# Substitutions in a nanobody against a Roadblock/LC7/MglB family protein

Target, a regulator of Ras-like GTPase activity from Pseudomonadota: MTVSHGLSKTATALAQREARKLVDELNGVTAAVIATIDGFSVASAVTGDVDPARVAAMASSIVAISEVVSEEARLGRQKSVIVQTESGFAVFCSVYRRDVELVINVIARDSAVLALVSYRTAQLARTLADASPFHA

Starting binder, a 119-residue nanobody (VHH): EVQLVESGGGLVQPGGSLRLSCAASGRTDGILIMGWFRQAPGQEREFVALILVEEDVADYSDSAKGRFTISRDNAKNTVYLQMNSLKPEDTGVYFCAAREFGPGPKTYWGQGTQVTVSS

Computed backbone of the complex, before any changes:
């Protein structure tokens, strides 16, 4: 069964371009994967041994868990999740759109600067939120 | 601030062709998507075509697919809509749009150019 991710060609191309820029421009970033919350990859850029499809498939669970935390703690709508590990970190940032909800997933080694990666990931989320072809 | 000026509209017979132009001026650095919308009298403005500014990637409405082509002159801040096989249903005011991205996203609109398809 073919499942459409529902994103327009222009939004998909923009997502791919911006994912590539994150990996190319940010020291230590090894993957940027943009996926629907249903787990389908829309765009990805990878320099390491990272499977974009697996990262995409986990986006739904990550968002669901973070929403529960936000609701329980009365923190408002969740925006991002940061997973810090011994050798690096991952940033998961939600993209709220009228057509298709997305999650940006950025994987980085410990040589990367978390604050910079988080900032750039949030900027991308805003750009993609605004890129709907039906917005006018 | 971005200004958009459309041109190329007019009266054409069914089956004819028109090419619309949209020249963008001002601070265009943040514009990543441009496109065309149209509005018939008494109707809401509807999507026709979009193009990604730096790439030759475009989206079309169902009514435009196969008949209309959006393009951009990379050397100019100008977007075109080539409209072929025009039908009376294509009659309306055609607006150019540009989408600025950033902390406060904006959509800029031109004044519109009239397209009339009639015998």
């Amino acid at each position: 069964m073919t499942v459409s991710h529902g994103l327009s060609k222009t939004a998909t191309a923009l997502a791919q371009r911006e994912a590539r820029k994150l990996v190319d421009e940010l020291n230590g970033v090894t993957a940027a994967v943009i996926a629907t919350i249903d787990g389908f990859s829309v765009a990805s850029a990878v320099t390491g041994d990272v499977d974009p499809a697996r990262v995409a498939a986990m986006a739904s669970s990550i968002v669901a868990i973070s929403e529960v935390v936000s609701e329980e703690a009365r923190l408002g709508r969740q925006k991002s999740v940061i997973v810090q590990t011994e050798s690096g970190f991952a940033v998961f940032c939600s993209v709220y759109r009228r057509d298709v909800e997305l999650v940006i997933n950025v994987i980085a080694r410990d040589s990367a600067v978390l604050a910079l990666v988080s900032y750039r990931t949030a900027q991308l989320a805003r750009t993609l939120a605004d890129a709907s072809p039906f917005h006018a | 601030e971005v200004q958009l000026v459309e041109s190329g509209g007019g009266l054409v017979q069914p089956g004819g062709s028109l090419r619309l132009s949209c020249a963008a001026s001002g601070r265009t650095d943040g514009i990543l998507i441009m496109g065309w919308f149209r509005q018939a009298p008494g109707q809401e403005r509807e999507f026709v075509a979009l193009i990604l500014v730096e790439e030759d990637v475009a989206d079309y409405s169902d009514s435009a697919k196969g008949r209309f082509t959006i393009s951009r002159d990379n050397a100019k801040n100008t977007v075109y809509l080539q409209m072929n096989s025009l039908k009376p249903e294509d009659t309306g005011v055609y607006f150019c749009a540009a989408r600025e991205f950033g902390p406060g996203p904006k959509t800029y609109w031109g004044q519109g150019t009239q397209v009339t398809v009639s015998s």

The site combined a helical stretch of the target around Thr10 and Leu14, another around Thr127 and Asp130, and the C-terminal tail. The binder's CDR2 lay against the first stretch and its CDR3 against the second, while framework residues met the tail. Residues are numbered sequentially along each chain, without an antibody scheme.

All structures and binding effects here were computed, and none was measured. Each variant was built on and compared with the template, the best design up to that point.

## L32W and V57Y

Binder Leu32, in CDR1, grazed target Leu14, Arg17 and Thr127, while binder Val57, in CDR2, rested against target Lys9, Thr10 and Ala13. The predicted call on the pair was far worse, and it was dropped. No reliable pose emerged. Either aromatic ring may have crowded the interface, but their effects could not be separated.

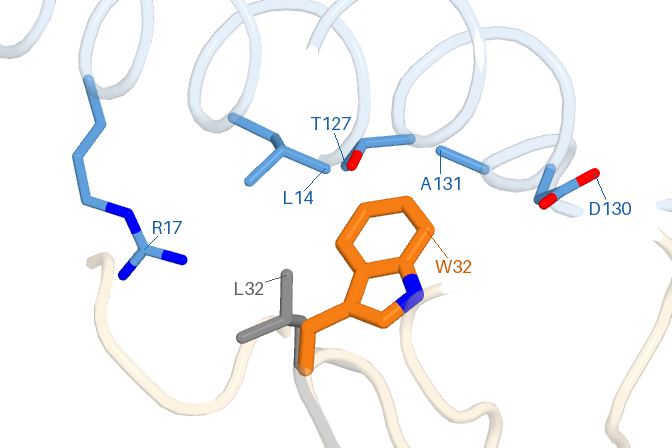
L32W laid onto the earlier pose near target Leu14, Arg17 and Thr127, with the old side chain gray, the new one orange and target residues blue. Here and below, any dashes link polar atoms that lie close in one sampled model; a bond that most other predictions lack is treated as absent in the text.

## T107D

Binder Thr107, in CDR3, had no consistent contact with the target. T107D appeared to have essentially no effect on predicted binding and was not kept. The aspartate found no partner either, which probably explains why the charge was tolerated. Some contacts with target Asp130 and Ala131 lapsed elsewhere without evident cost.

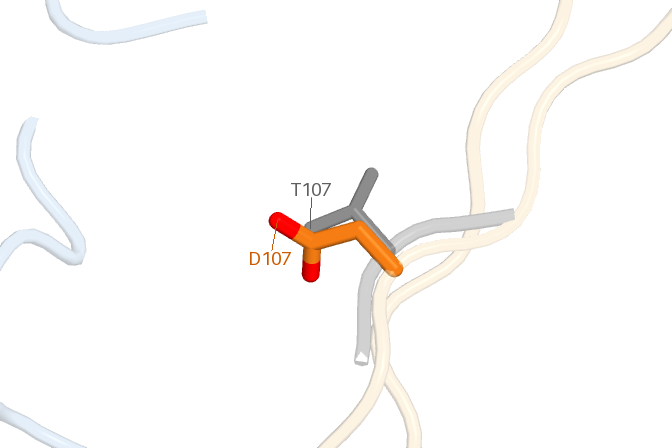
T107D, with the old binder laid onto the new pose and no target residue close enough to draw.

## P105I

Binder Pro105, in CDR3, lay against target Asp130. One would expect the P105I variant to bind about as tightly as the template, which stayed in place. Isoleucine touched the same aspartate, apparently an even exchange of nonpolar surfaces. Elsewhere, binder Leu52 reached target Arg17, while the binder's Leu50 left target Pro133 and its Arg99 lost a salt bridge to target Asp130.

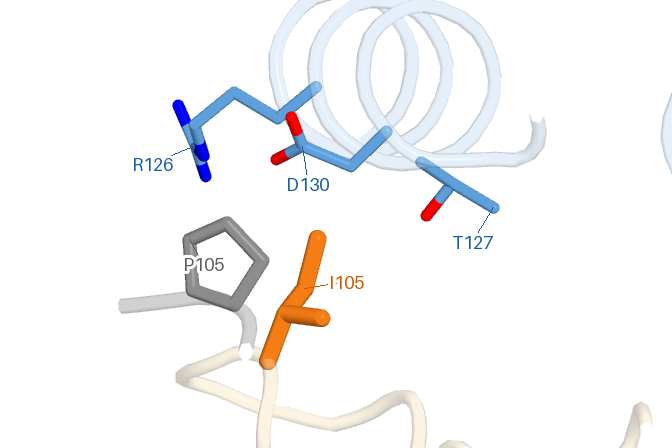
P105I beside target Arg126, Thr127 and Asp130.

## D59N

Binder Asp59, in CDR2, hydrogen-bonded to target Ser8 and Thr10 and to the backbone of Lys9 and Thr10. In the prediction, D59N greatly weakened binding, and it was set aside. The complex could not be modelled with confidence. The first turn of a helix exposes backbone NH groups that suit a carboxylate. Asparagine has a similar size but loses the charge and swaps an acceptor for a donor, which likely undid this helix cap.

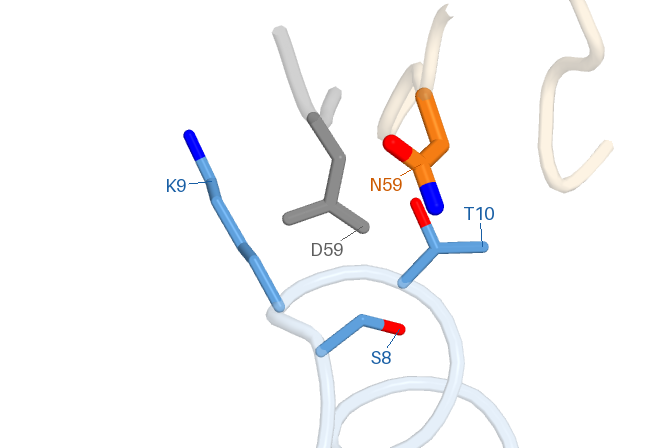
D59N beside target Ser8, Lys9 and Thr10.

## L32Q and L52I

Binder Leu32 brushed target Leu14, Arg17 and Thr127, and binder Leu52, in CDR2, sat on target Thr10, Ala13 and Leu14. As a result of the two substitutions, predicted affinity decreased, and neither was retained. The binder's placement became uncertain. Isoleucine branches nearer the backbone and may have fitted the helix less well, though the glutamine could also have contributed.

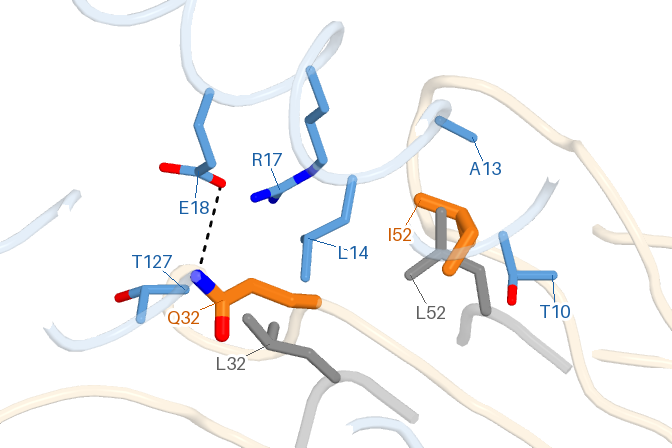
L52I and L32Q with target Thr10, Ala13, Leu14 and Arg17.

## L50Y and E54Y

In the binder's CDR2, Leu50 touched target Pro133, and Glu54 only just reached target Arg17. The pair seemed to leave computed affinity far lower, so the template stood. No dependable pose was found. A tyrosine at position 50 may have been too large for the space beside the target's tail, but neither substitution was tried alone.

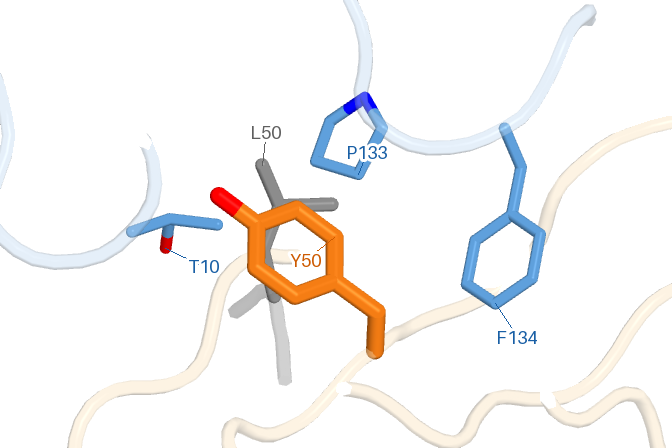
L50Y near target Thr10, Pro133 and Phe134.

## L52F

Binder Leu52 covered the target patch of Thr10, Ala13 and Leu14. For L52F, the computed call was far worse, and leucine stayed. The variant had no well-defined position on the target. Since phenylalanine is also hydrophobic, the likely problem was shape, with a broad, rigid ring replacing a compact aliphatic group.

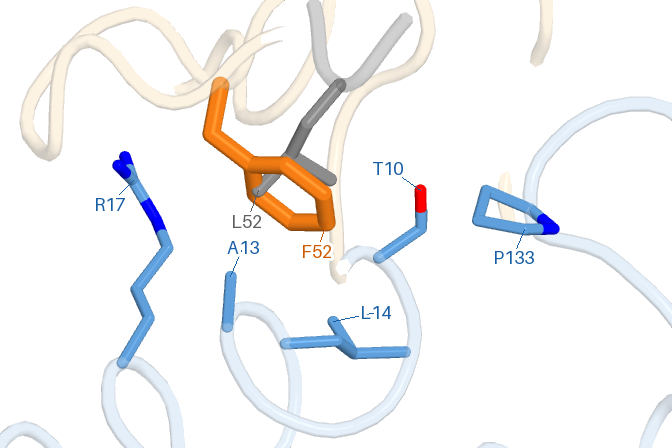
L52F with target Thr10, Ala13, Leu14 and Arg17.

## V57G

Binder Val57 leaned on target Lys9, Thr10 and Ala13. V57G appeared to impair predicted binding severely and was discarded. No convincing complex remained. Glycine removes the nonpolar side chain and loosens the backbone, and either change could have unsettled CDR2 near the binder's Asp59.

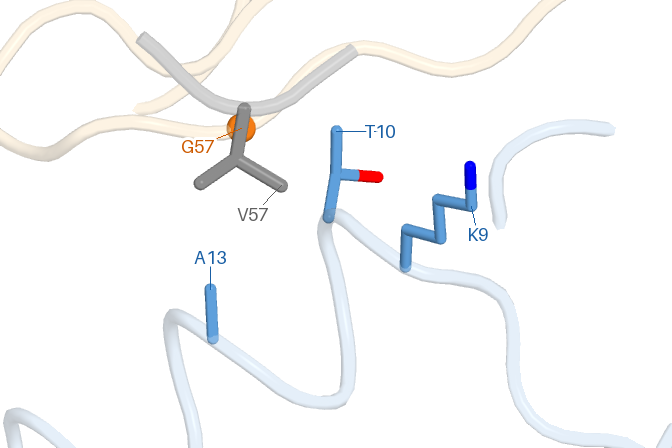
V57G laid onto the earlier pose beside target Lys9, Thr10 and Ala13.

## E54T

Binder Glu54 made glancing contact with target Arg17. The E54T variant would be expected to bind about as tightly as the template, and it was not adopted. Threonine settled against that arginine, and binder Ile33 picked up target Phe134. Losing the charge cost nothing evident, suggesting that the glutamate had supplied little attraction.

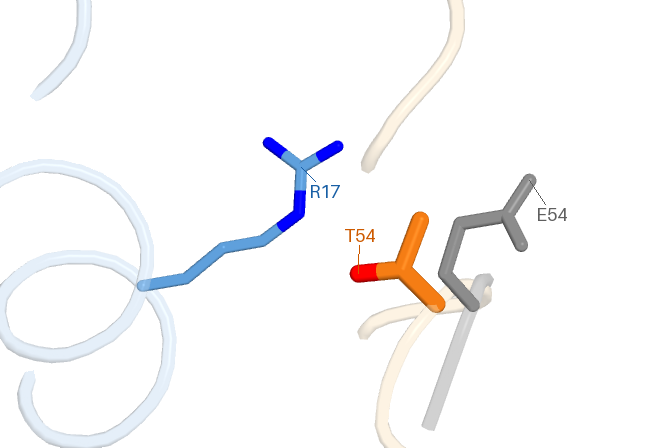
E54T beside target Arg17.

## I33Y

Binder Ile33, in CDR1, touched target Ala131. As modelled, I33Y strengthened binding, and this variant became the template. Tyrosine contacted target Thr10, Leu14 and Phe134. Binder Leu32 also closed onto target Leu14, while binder Phe101 left target Asp130 and Ala131. The larger ring probably helped by filling space between the target's N-terminal helix and its tail.

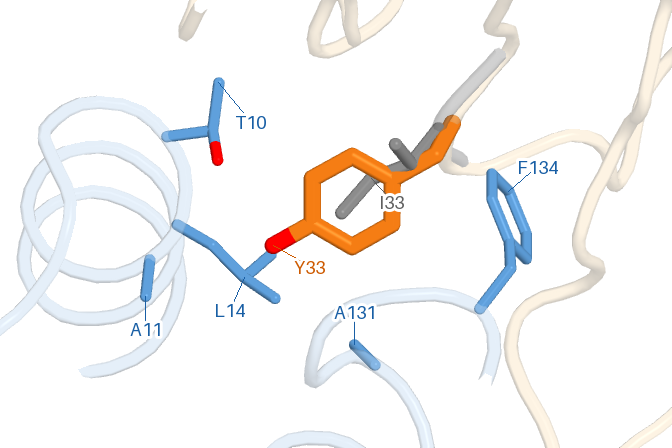
I33Y among target Thr10, Leu14, Ala131 and Phe134.

## L52M and R99G

Binder Leu52 sat on target Thr10, Ala13 and Leu14, and in this template binder Arg99, in CDR3, lay against target Phe134. With both substitutions, predicted affinity decreased, and the pair was dropped. Methionine kept target Thr10 and Leu14 but not Ala13, and glycine made no lasting contact. Binder Glu55 gained target Ala13, while binder Leu32, Tyr33 and Val57 each lost contact along that helix. Looser packing or a more flexible CDR3 could explain the decline.

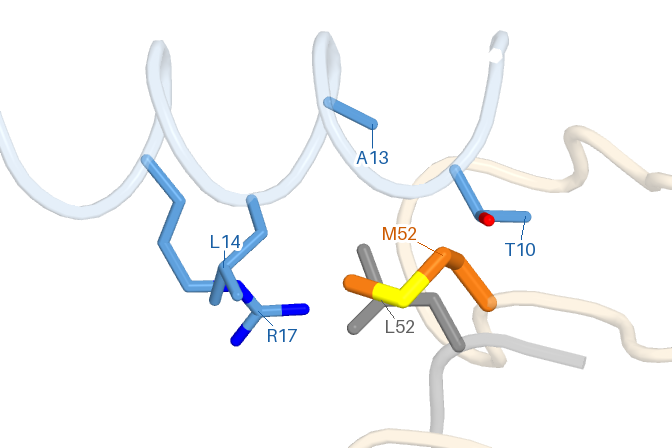
L52M with target Thr10, Ala13, Leu14 and Arg17.

## D59S

Binder Asp59 still hydrogen-bonded to target Ser8, Lys9 and Thr10. It seemed that D59S left predicted affinity far lower, and aspartate was retained. The binder could not be placed reliably. Serine can form hydrogen bonds but is short and neutral. Together with D59N, this suggested that the start of the helix called for the carboxylate itself.

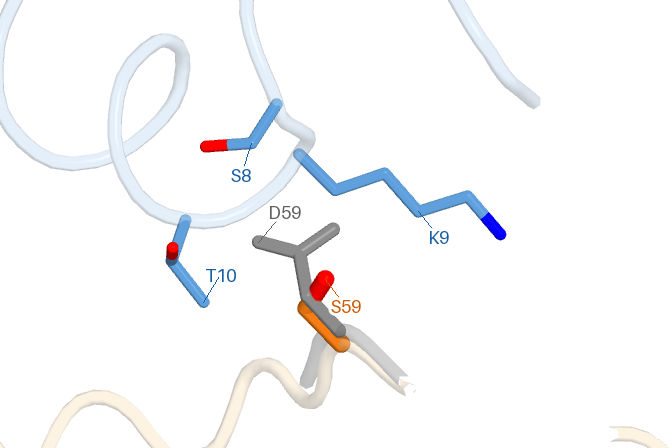
D59S laid onto the earlier pose beside target Ser8, Lys9 and Thr10.

## L52Y

Binder Leu52 rested on target Thr10, Ala13 and Leu14. The call on L52Y was far worse predicted binding, so the template was unchanged. No trustworthy pose resulted. As with phenylalanine, the ring was probably too bulky for this helix face, and adding a hydroxyl offered no rescue.

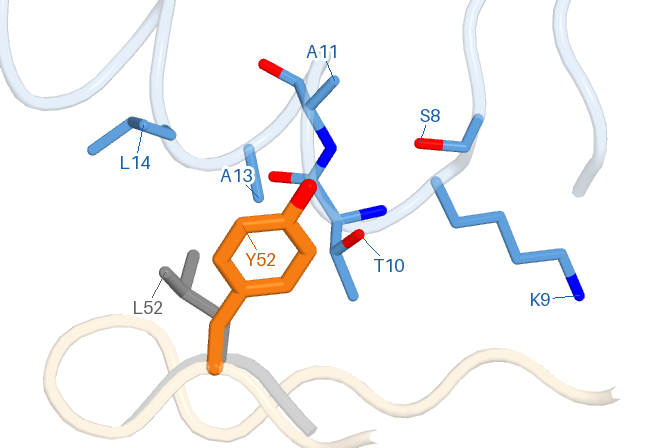
L52Y laid onto the earlier pose near target Thr10, Ala13 and Leu14.

## P105H

Binder Pro105 now only skimmed target Asp130. P105H appeared to make no real difference to computed binding and was not carried forward. Histidine touched target Arg126 and hydrogen-bonded to Asp130. Elsewhere, the binder gained contacts with target Gln123 and Pro133, and its Thr107 left target Phe134. The added contacts did not explain the flat outcome, though an exposed hydrogen bond may gain little over bonding to water.

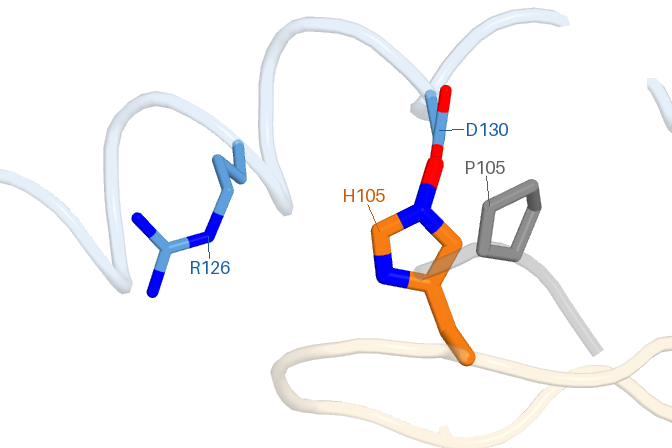
P105H beside target Arg126 and Asp130.

## L52G

This substitution removed the binder side chain that covered target Thr10, Ala13 and Leu14. One would expect the L52G variant to bind far more weakly than the template, and it was rejected. Its pose was unresolved. With glycine and the aromatic rings all faring badly, the patch seemed to need nonpolar cover of a particular size.

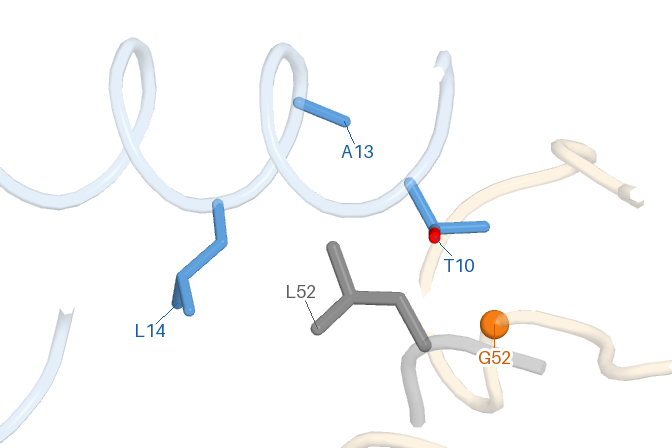
L52G beside target Thr10, Ala13 and Leu14.

## L32D

Binder Leu32 lay against target Leu14 in the template. L32D was predicted to strengthen binding, and it joined I33Y in a new template. Aspartate traded that contact for a salt bridge with target Arg17. Binder Arg45, Glu55 and Phe101 also reached target Ala136, Ala13 and Leu14, respectively. Pairing with the arginine was probably worth more here than leucine's nonpolar contact.

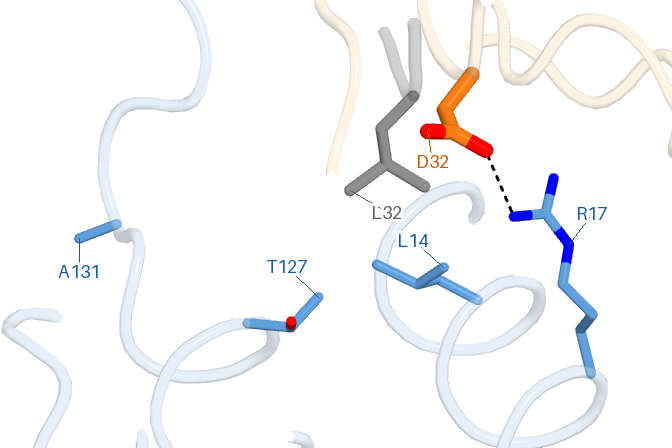
L32D with target Leu14, Arg17, Thr127 and Ala131.

## E54W

Binder Glu54 remained at the fringe of target Arg17. After E54W, predicted affinity held, and the template was kept. Tryptophan lay on target Leu14 and Arg17, and binder Phe101 reached target Glu18, Leu124 and Leu128. However, binder Leu52 and Glu55 left target Ala13, and binder Arg45 left target Ala136. The gains and losses may have cancelled.

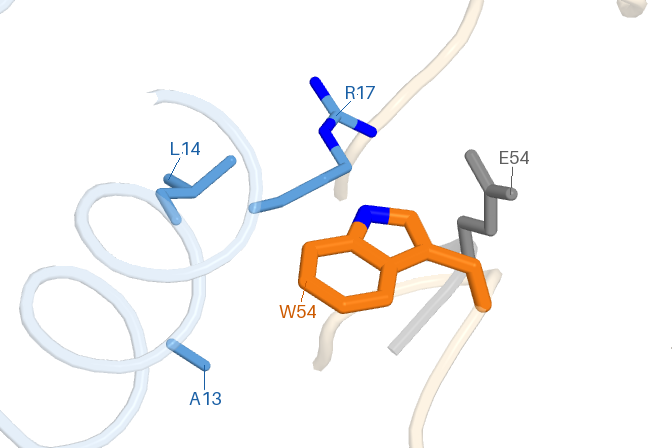
E54W beside target Ala13, Leu14 and Arg17.

## F101L and P105I

In the binder's CDR3, Phe101 touched target Leu14 and Thr127, while Pro105 no longer had a regular partner. The pair seemed to leave predicted affinity higher, and both substitutions were kept. Leucine preserved the phenylalanine's contacts and added target Ala131, and isoleucine met target Asp130. Binder Arg99 lost its salt bridge to that aspartate, and binder Arg45 left target Ala136.

The aliphatic side chains may have seated CDR3 more snugly. P105I alone had been neutral, but on an earlier template, so the gain could have come from F101L or from the combination.

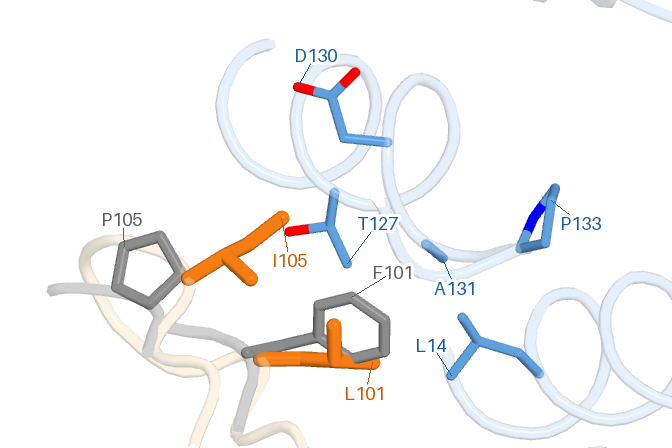
F101L and P105I with target Leu14, Thr127, Asp130 and Ala131.

## The resulting design

The best design carried L32D, I33Y, F101L and P105I. Its predicted binding was far better than the starting nanobody's, and its interface was modelled with confidence.

Final sequence: EVQLVESGGGLVQPGGSLRLSCAASGRTDGIDYMGWFRQAPGQEREFVALILVEEDVADYSDSAKGRFTISRDNAKNTVYLQMNSLKPEDTGVYFCAARELGPGIKTYWGQGTQVTVSS

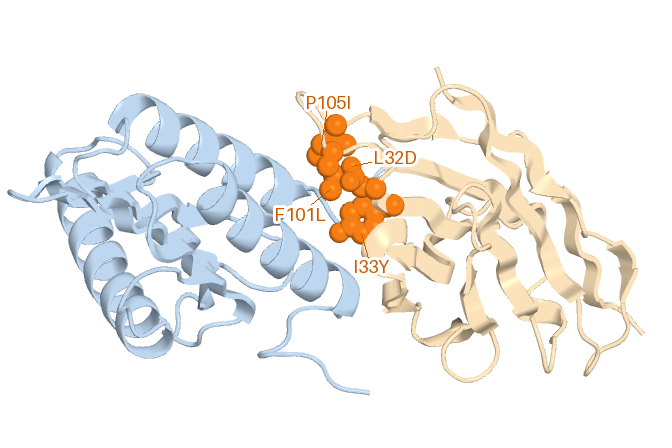
The whole final complex, with the target pale blue, the binder pale orange and the side chains changed by L32D, I33Y, F101L and P105I as orange spheres.

## What this target wants from a binder

The predictions favored a closely fitted CDR2 on the target's N-terminal helix. Binder Asp59 supplied a carboxylate to target Ser8 through Thr10, while binder Leu52 and Val57 gave compact nonpolar cover around target Thr10 and Ala13. The changes to avoid were neutral replacements at binder position 59, aromatic rings at 52, and glycine at 52 or 57. Tyrosine at 50 or 57, tryptophan or glutamine at 32, isoleucine or methionine at 52, and glycine at 99 were also suspect, though tried only in pairs.

In CDR1, the predictions favored tyrosine at 33, which in the final model retained its contact with target Thr10, and aspartate at 32, which joined binder Glu55 in pairing with target Arg17. In CDR3, they favored leucine at 101 together with isoleucine at 105, against target Leu14, Thr127, Asp130 and Ala131. Single substitutions at binder positions 54, 105 and 107 changed little, even when they added contacts, so extra contact alone was a poor guide to predicted affinity.